# A nanobody against a Halothiobacillus DUF3240 protein

The surface this nanobody covers is an acidic helix and, beside it, the end of another helix running into a short loop. The target is a DUF3240 domain-containing protein from Halothiobacillus, possibly just one domain of it. All structures and binding outcomes here come from computation, not measurement.

Target sequence: MTPNAVRLDLISPRELEADLTDWLTEHQPEAPLLVTHVNGHNDASRPMTIAEQVAGTLPLIRLSLTTNEETARRLLASLATDYAGSGVRWSMWPVETGRV

Starting nanobody: QVQLQESGGGLVQAGGSLRLSCAASGYTVSSYFNGWYRQAPGKEREFVAAIGKGGFTIYADSVKGRFTISRDNAKNTVYLQMNSLKPEDTAVYYCAAGRGGIRRADYWGQGTQVTVSS

Numbering is sequential along each chain, not by an antibody scheme. Mutations are always in the nanobody, and the residues it contacts are the target's. Each variant is built on and compared with the running best, initially the starting nanobody.

## CDR2 and CDR3 across the two helices

Lys53 forms a salt bridge with target Asp22 and hydrogen-bonds through backbone to Asp19. Ile102 lies against Tyr83 and Ser86 and shares a backbone hydrogen bond with Asp82, while Gly98 has no steady partner. What do Lys53→Gly, Gly98→Ala and Ile102→Gly do together?

Predicted binding is greatly reduced, and no reliable pose emerges. Stripping away two contacting side chains is the likely cause.

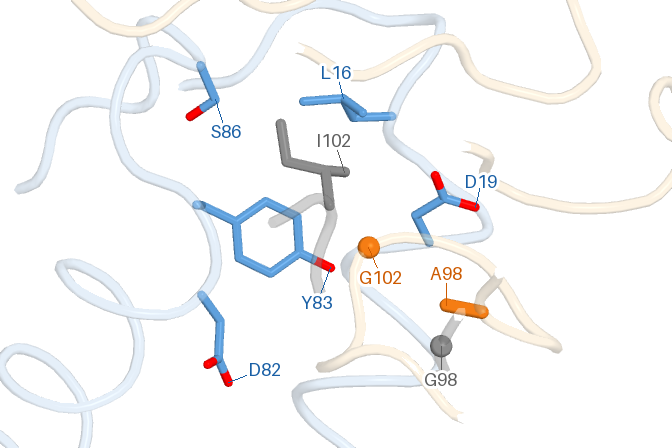
Ile102→Gly and Gly98→Ala with target Asp19, Asp82, Tyr83 and Ser86, showing old side chains in gray, new ones in orange and target residues in blue. Dashes in these pictures mark polar contacts in a single prediction; the description keeps to bonds found in a majority of the models.

Gly52 grazes Asp19, and Phe56 rests on Pro13, Glu15, Leu16 and Ser86. How does a variant with Gly52→Val, Lys53→Tyr and Phe56→Leu fare?

It is expected to be a much weaker binder, with an uncertain placement. Losing both a positive charge and a broad ring may leave CDR2 poorly anchored.

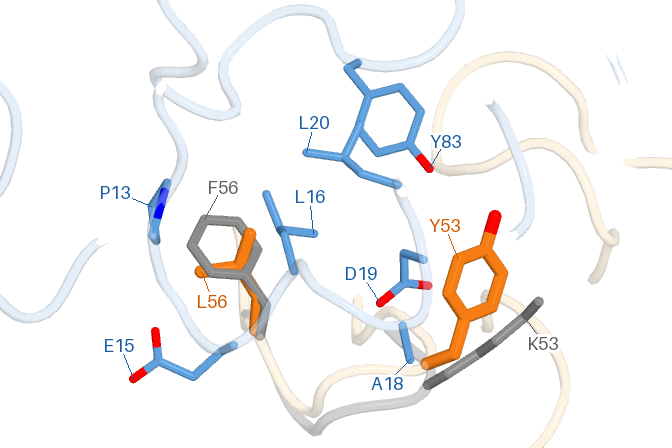
Phe56→Leu and Lys53→Tyr laid onto the earlier pose, with target Pro13, Glu15, Leu16 and Asp19.

Gly54 brushes Glu15 and Asp19. Arg103, like Ile102, bonds backbone to backbone with Asp82, and it also touches and hydrogen-bonds to Ala84. What follows from Gly54→Asp, Ile102→Arg and Arg103→Tyr?

A large predicted loss follows, without a dependable pose. The new aspartate may be repelled by the acidic helix, though any of these mutations could be responsible.

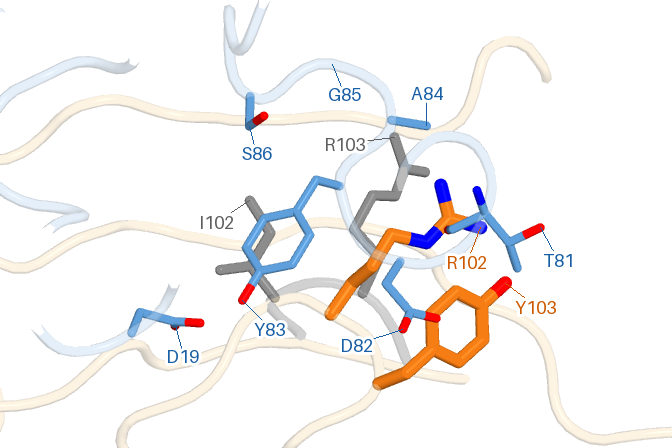
Ile102→Arg and Arg103→Tyr with target Asp82, Tyr83, Ala84 and Ser86.

## Around the target's short loop

Ile58 sits against Gly85. What is the effect of Ile58→Asn alone?

It is predicted to be deleterious, and the pose becomes uncertain. A polar amide probably covers the exposed glycine less well than a hydrocarbon side chain.

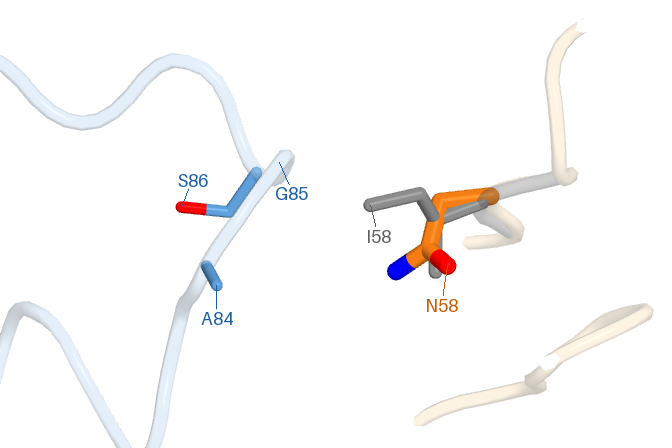
Ile58→Asn laid onto the earlier pose, with target Ala84, Gly85 and Ser86.

Phe56 covers the patch around Leu16, Gly100 skims Trp23 and Asp82, and Arg104 just reaches Asp82. How do Phe56→Trp, Gly100→Arg and Arg104→Leu compare?

Predicted affinity is far lower, and no clear pose is found. Added bulk at 56 or 100 may crowd the interface.

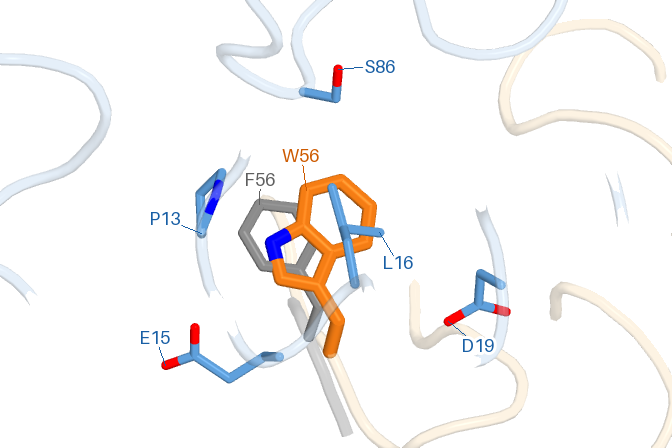
Phe56→Trp with target Pro13, Glu15, Leu16 and Ser86.

Lys53 pairs with Asp22, Phe56 lies on Leu16, and Arg103 holds Asp82 and Ala84. What about Lys53→Gly, Phe56→Ile and Arg103→Tyr?

The combination is predicted to be strongly deleterious and yields no trustworthy pose. It alters three contact sites at once, so the cost cannot be divided among them.

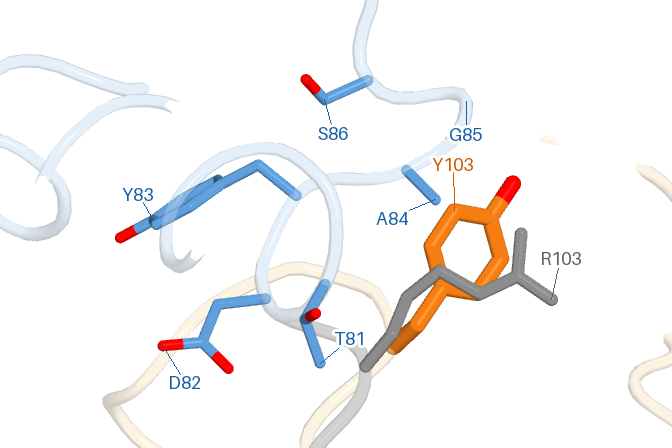
Arg103→Tyr with target Asp82, Tyr83 and Ala84.

## CDR1 and the CDR3 turn

Tyr32 has no steady partner, Ile58 meets Gly85, and Gly100 lightly touches Trp23 and Asp82. What happens with Tyr32→Arg, Ile58→Leu and Gly100→Ala?

Predicted binding is improved, and this becomes the running best. Each position keeps essentially the same contacts, so these do not explain the gain. Alanine might steady the loop, or arginine might complement the acidic surface from a distance.

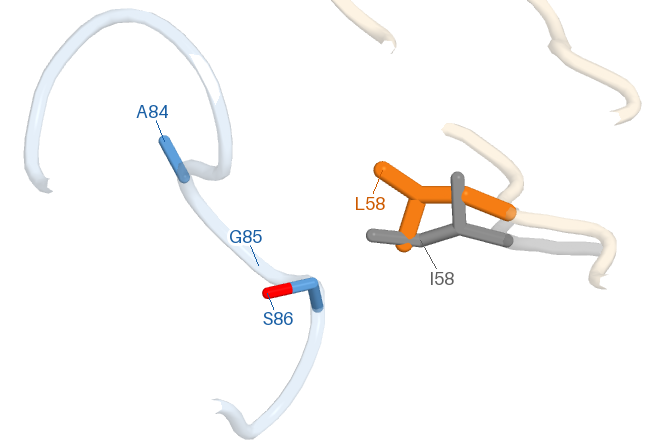
Ile58→Leu with target Ala84, Gly85 and Ser86.

Ala100 only grazes Trp23 and Asp82. How does Ala100→Pro fare?

Predicted affinity is lower, so alanine stays. Yet proline rests on Asp22 and Trp23, Gly101 gains a backbone hydrogen bond to Tyr83, Arg103 leans on Asp82, and Arg104 pairs with Glu26. These added contacts do not account for a loss; proline may strain the loop.

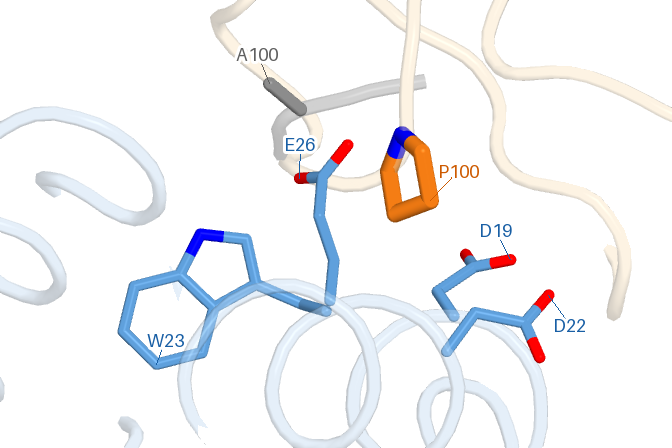
Ala100→Pro with target Asp19, Asp22, Trp23 and Glu26.

Phe56 lies on Leu16 and its neighbors, Gly101 skims Trp23, Asp82 and Tyr83, and Arg103 bonds to Asp82 and Ala84. What do Phe56→Val, Gly101→Ser and Arg103→Glu do?

They give a large predicted loss and no settled pose. Valine probably covers less of the patch, and glutamate may be unwelcome beside Asp82.

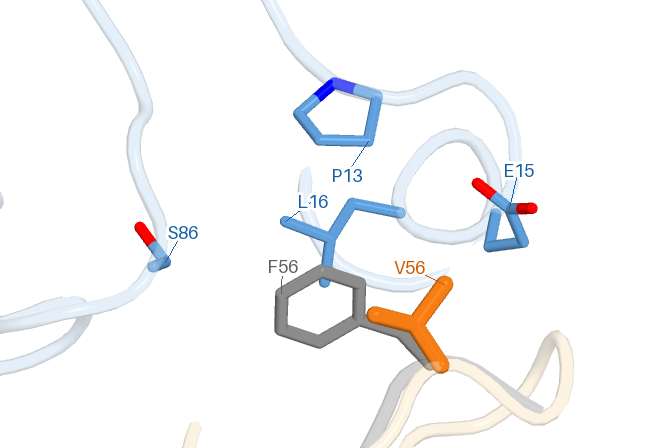
Phe56→Val laid onto the earlier pose, with target Pro13, Glu15, Leu16 and Ser86.

Phe33 makes only glancing contact with Asp19. What comes of Phe33→Val?

It is predicted to be beneficial and is carried forward. Valine's own contact remains marginal, but Ala100 now settles on Asp22 and Trp23, and Gly101 gains a backbone hydrogen bond to Asp19 as Lys53 loses its own. Removing the ring seems to let CDR3 approach the helix more closely.

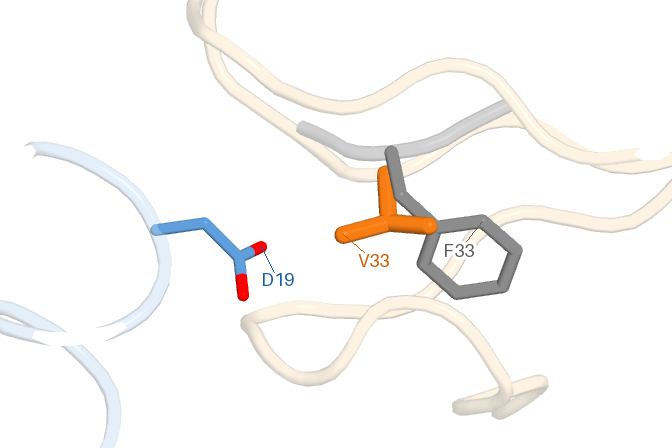
Phe33→Val with target Asp19.

## The edges near Glu26 and Gly85

Gly55 has no steady partner, Leu58 covers Gly85, and Arg104 now forms a salt bridge with Glu26. How do Gly55→Arg, Leu58→Ile and Arg104→Tyr compare with the running best?

Predicted binding is sharply reduced, with no reliable pose. Isoleucine at 58 was tolerated in the starting design, so suspicion falls more on the lost salt bridge or the lost flexibility at 55.

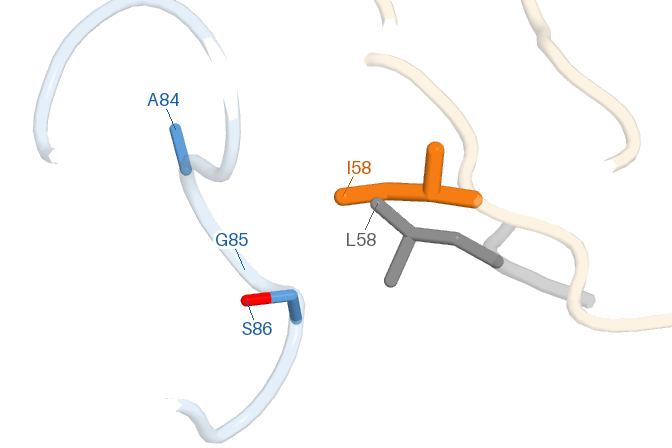
Leu58→Ile with target Ala84, Gly85 and Ser86.

Gly52 now lacks a steady contact, Arg99 pairs with Glu26, and Arg103 touches and bonds to Asp82 and Ala84. What is the result of Gly52→Ala, Arg99→Asn and Arg103→His?

This variant is expected to be a stronger binder and becomes the running best. Ala52 and Ala100 now touch Asp19, and Asn99 holds Glu26 by a hydrogen bond. His103 keeps arginine's interactions and adds contact with Tyr83. A snugger fit may explain the gain, though no single mutation can be credited.

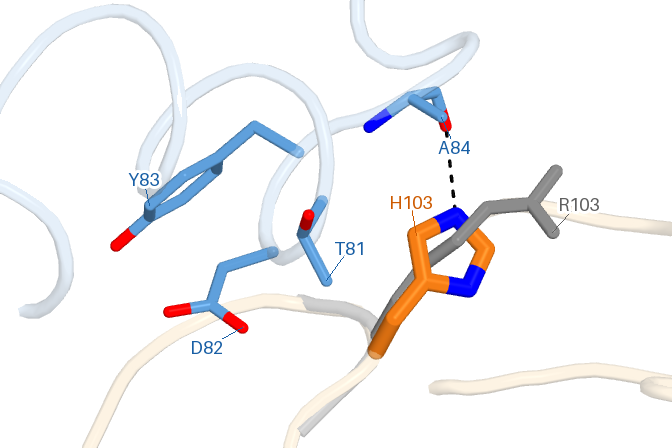
Arg103→His with target Thr81, Asp82, Tyr83 and Ala84.

## The CDR3 backbone and its neighbors

Gly54 brushes Glu15, Phe56 covers the Leu16 patch, and Gly101 makes backbone hydrogen bonds to Asp19 and Tyr83. What do Gly54→Lys, Phe56→Asn and Gly101→Leu bring?

Predicted affinity is much lower, and the placement is uncertain. Asparagine is probably a poor substitute for the ring, and leucine may not fit where the backbone runs so close to the target.

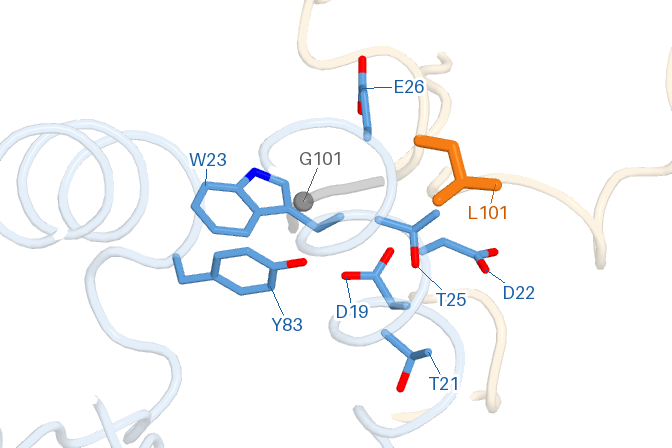
Gly101→Leu laid onto the earlier pose, with target Asp19, Asp22, Trp23 and Tyr83.

Ala52 touches Asp19, Ala100 lies on Asp19, Asp22 and Trp23, and His103 spans Asp82 to Ala84. How do Ala52→Thr, Ala100→Ile and His103→Phe fare?

The predicted loss is large. Thr52 reaches Leu16 and hydrogen-bonds to Asp19, and Arg104 pairs with Asp82. However, Ile100 shifts to Trp23 and Glu26, Phe103 retains only its packing on Ala84, and Gly101 loses its hydrogen bonds. The bulkier side chains appear to unseat CDR3.

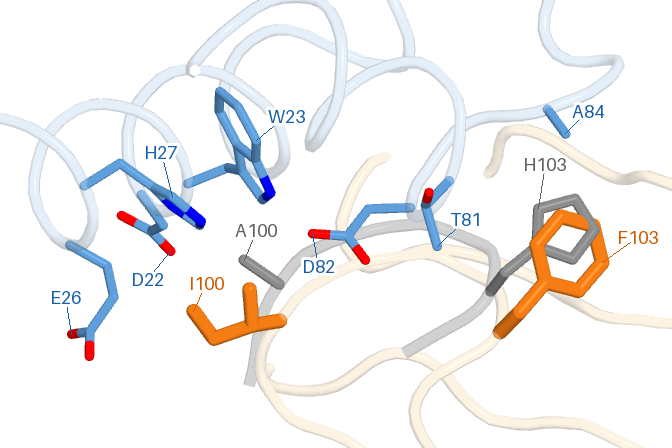
His103→Phe and Ala100→Ile with target Trp23, Glu26, Asp82 and Ala84.

Gly54 skims Glu15, Asn99 hydrogen-bonds to Glu26, and Gly101 bonds to Asp19 and Tyr83. What happens with Gly54→Ala, Asn99→Asp and Gly101→Pro?

Predicted binding is greatly reduced. Ala54 meets Glu15, but Asp99 loses Glu26, Pro101 merely rests on Tyr83, and Ala100 leaves Asp22 and Trp23. Charge repulsion at 99 and proline's lack of a backbone NH may both contribute.

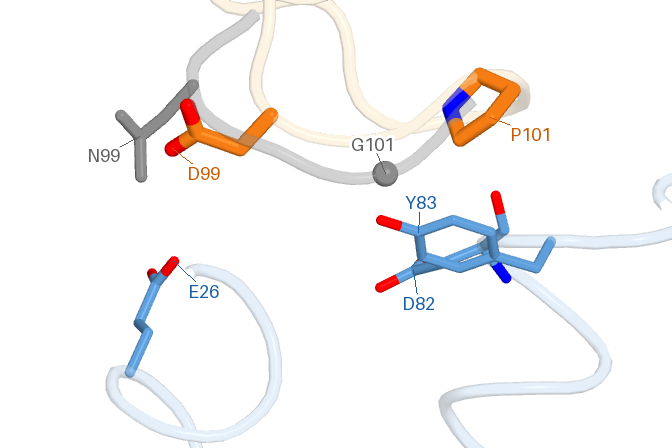
Gly101→Pro and Asn99→Asp, with the old binder laid onto the new pose, near target Glu26, Asp82 and Tyr83.

Gly54 grazes Glu15, while Ile102 and His103 both touch Tyr83 and bond to the Asp82 backbone. What about Gly54→Asn, Ile102→Tyr and His103→Tyr?

The variant is expected to be a far weaker binder and has no clear pose. Adjacent tyrosines may be too large to preserve the backbone pairing.

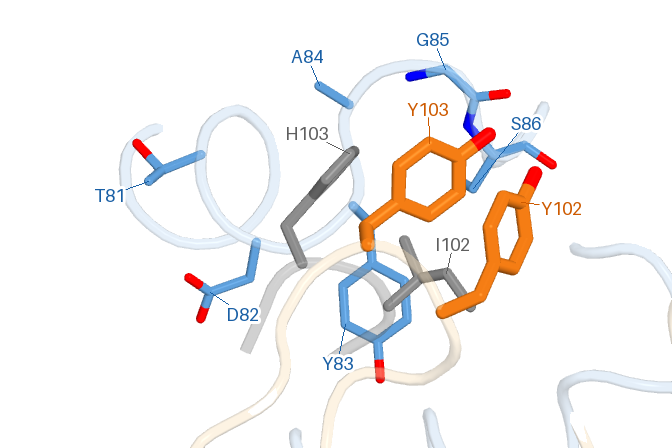
His103→Tyr and Ile102→Tyr with target Asp82, Tyr83 and Ala84.

Phe56 covers Leu16, Ala100 lies along the acidic helix, and Gly101 links Asp19 and Tyr83. How do Phe56→Asn, Ala100→Leu and Gly101→Phe compare?

They are predicted to be highly deleterious, leaving no dependable pose. They probably crowd CDR3 while also weakening the packing of CDR2.

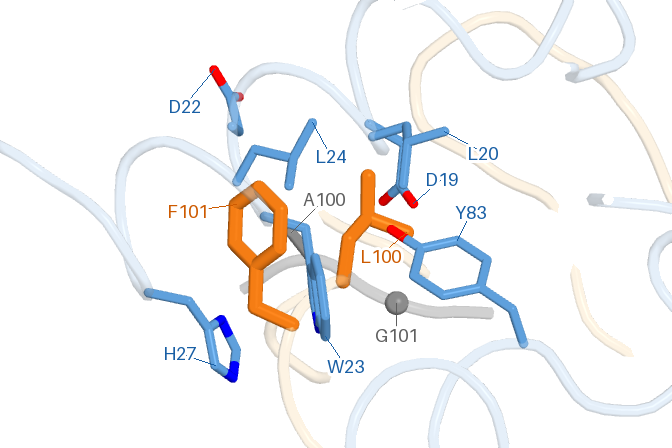
Gly101→Phe and Ala100→Leu laid onto the earlier pose, with target Asp19, Asp22, Trp23 and Tyr83.

## What this target wants

The best design carries Tyr32→Arg, Phe33→Val, Gly52→Ala, Ile58→Leu, Arg99→Asn, Gly100→Ala and Arg103→His. Its predicted binding is far better than at the start, and its interface is modelled with confidence.

Final nanobody: QVQLQESGGGLVQAGGSLRLSCAASGYTVSSRVNGWYRQAPGKEREFVAAIAKGGFTLYADSVKGRFTISRDNAKNTVYLQMNSLKPEDTAVYYCAAGNAGIHRADYWGQGTQVTVSS

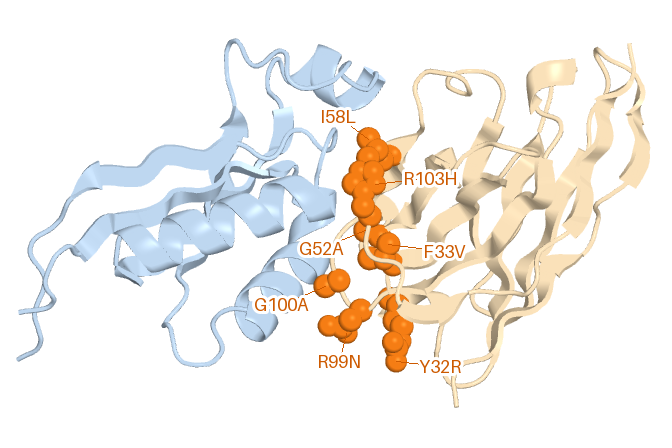
The final complex, with the target in pale blue, the binder in pale orange and side chains that differ from the start as orange spheres.

The predictions favor small nanobody residues against the acidic helix: Ala52 on Asp19, Ala100 on Asp22 and Trp23, and Gly101 bonding to Asp19 and Tyr83, with valine rather than phenylalanine nearby at 33. Positive charges or hydrogen-bond donors suit its acids, with Lys53 facing Asp22, and Asn99 and Arg104 facing Glu26. Ile102 and His103 pair with the backbone of target Asp82, while Phe56 covers the Leu16 patch and the nonpolar Leu58 covers Gly85.

The predictions disfavor asparagine at 58 and proline at 100, each tested alone. Less certainly, because these mutations came in groups, they argue against replacing Lys53, Gly54, Phe56, Gly101, Ile102 or Arg104, placing bulky residues at 100 or tyrosine or phenylalanine at 103, and adding negative charge near the target's acids.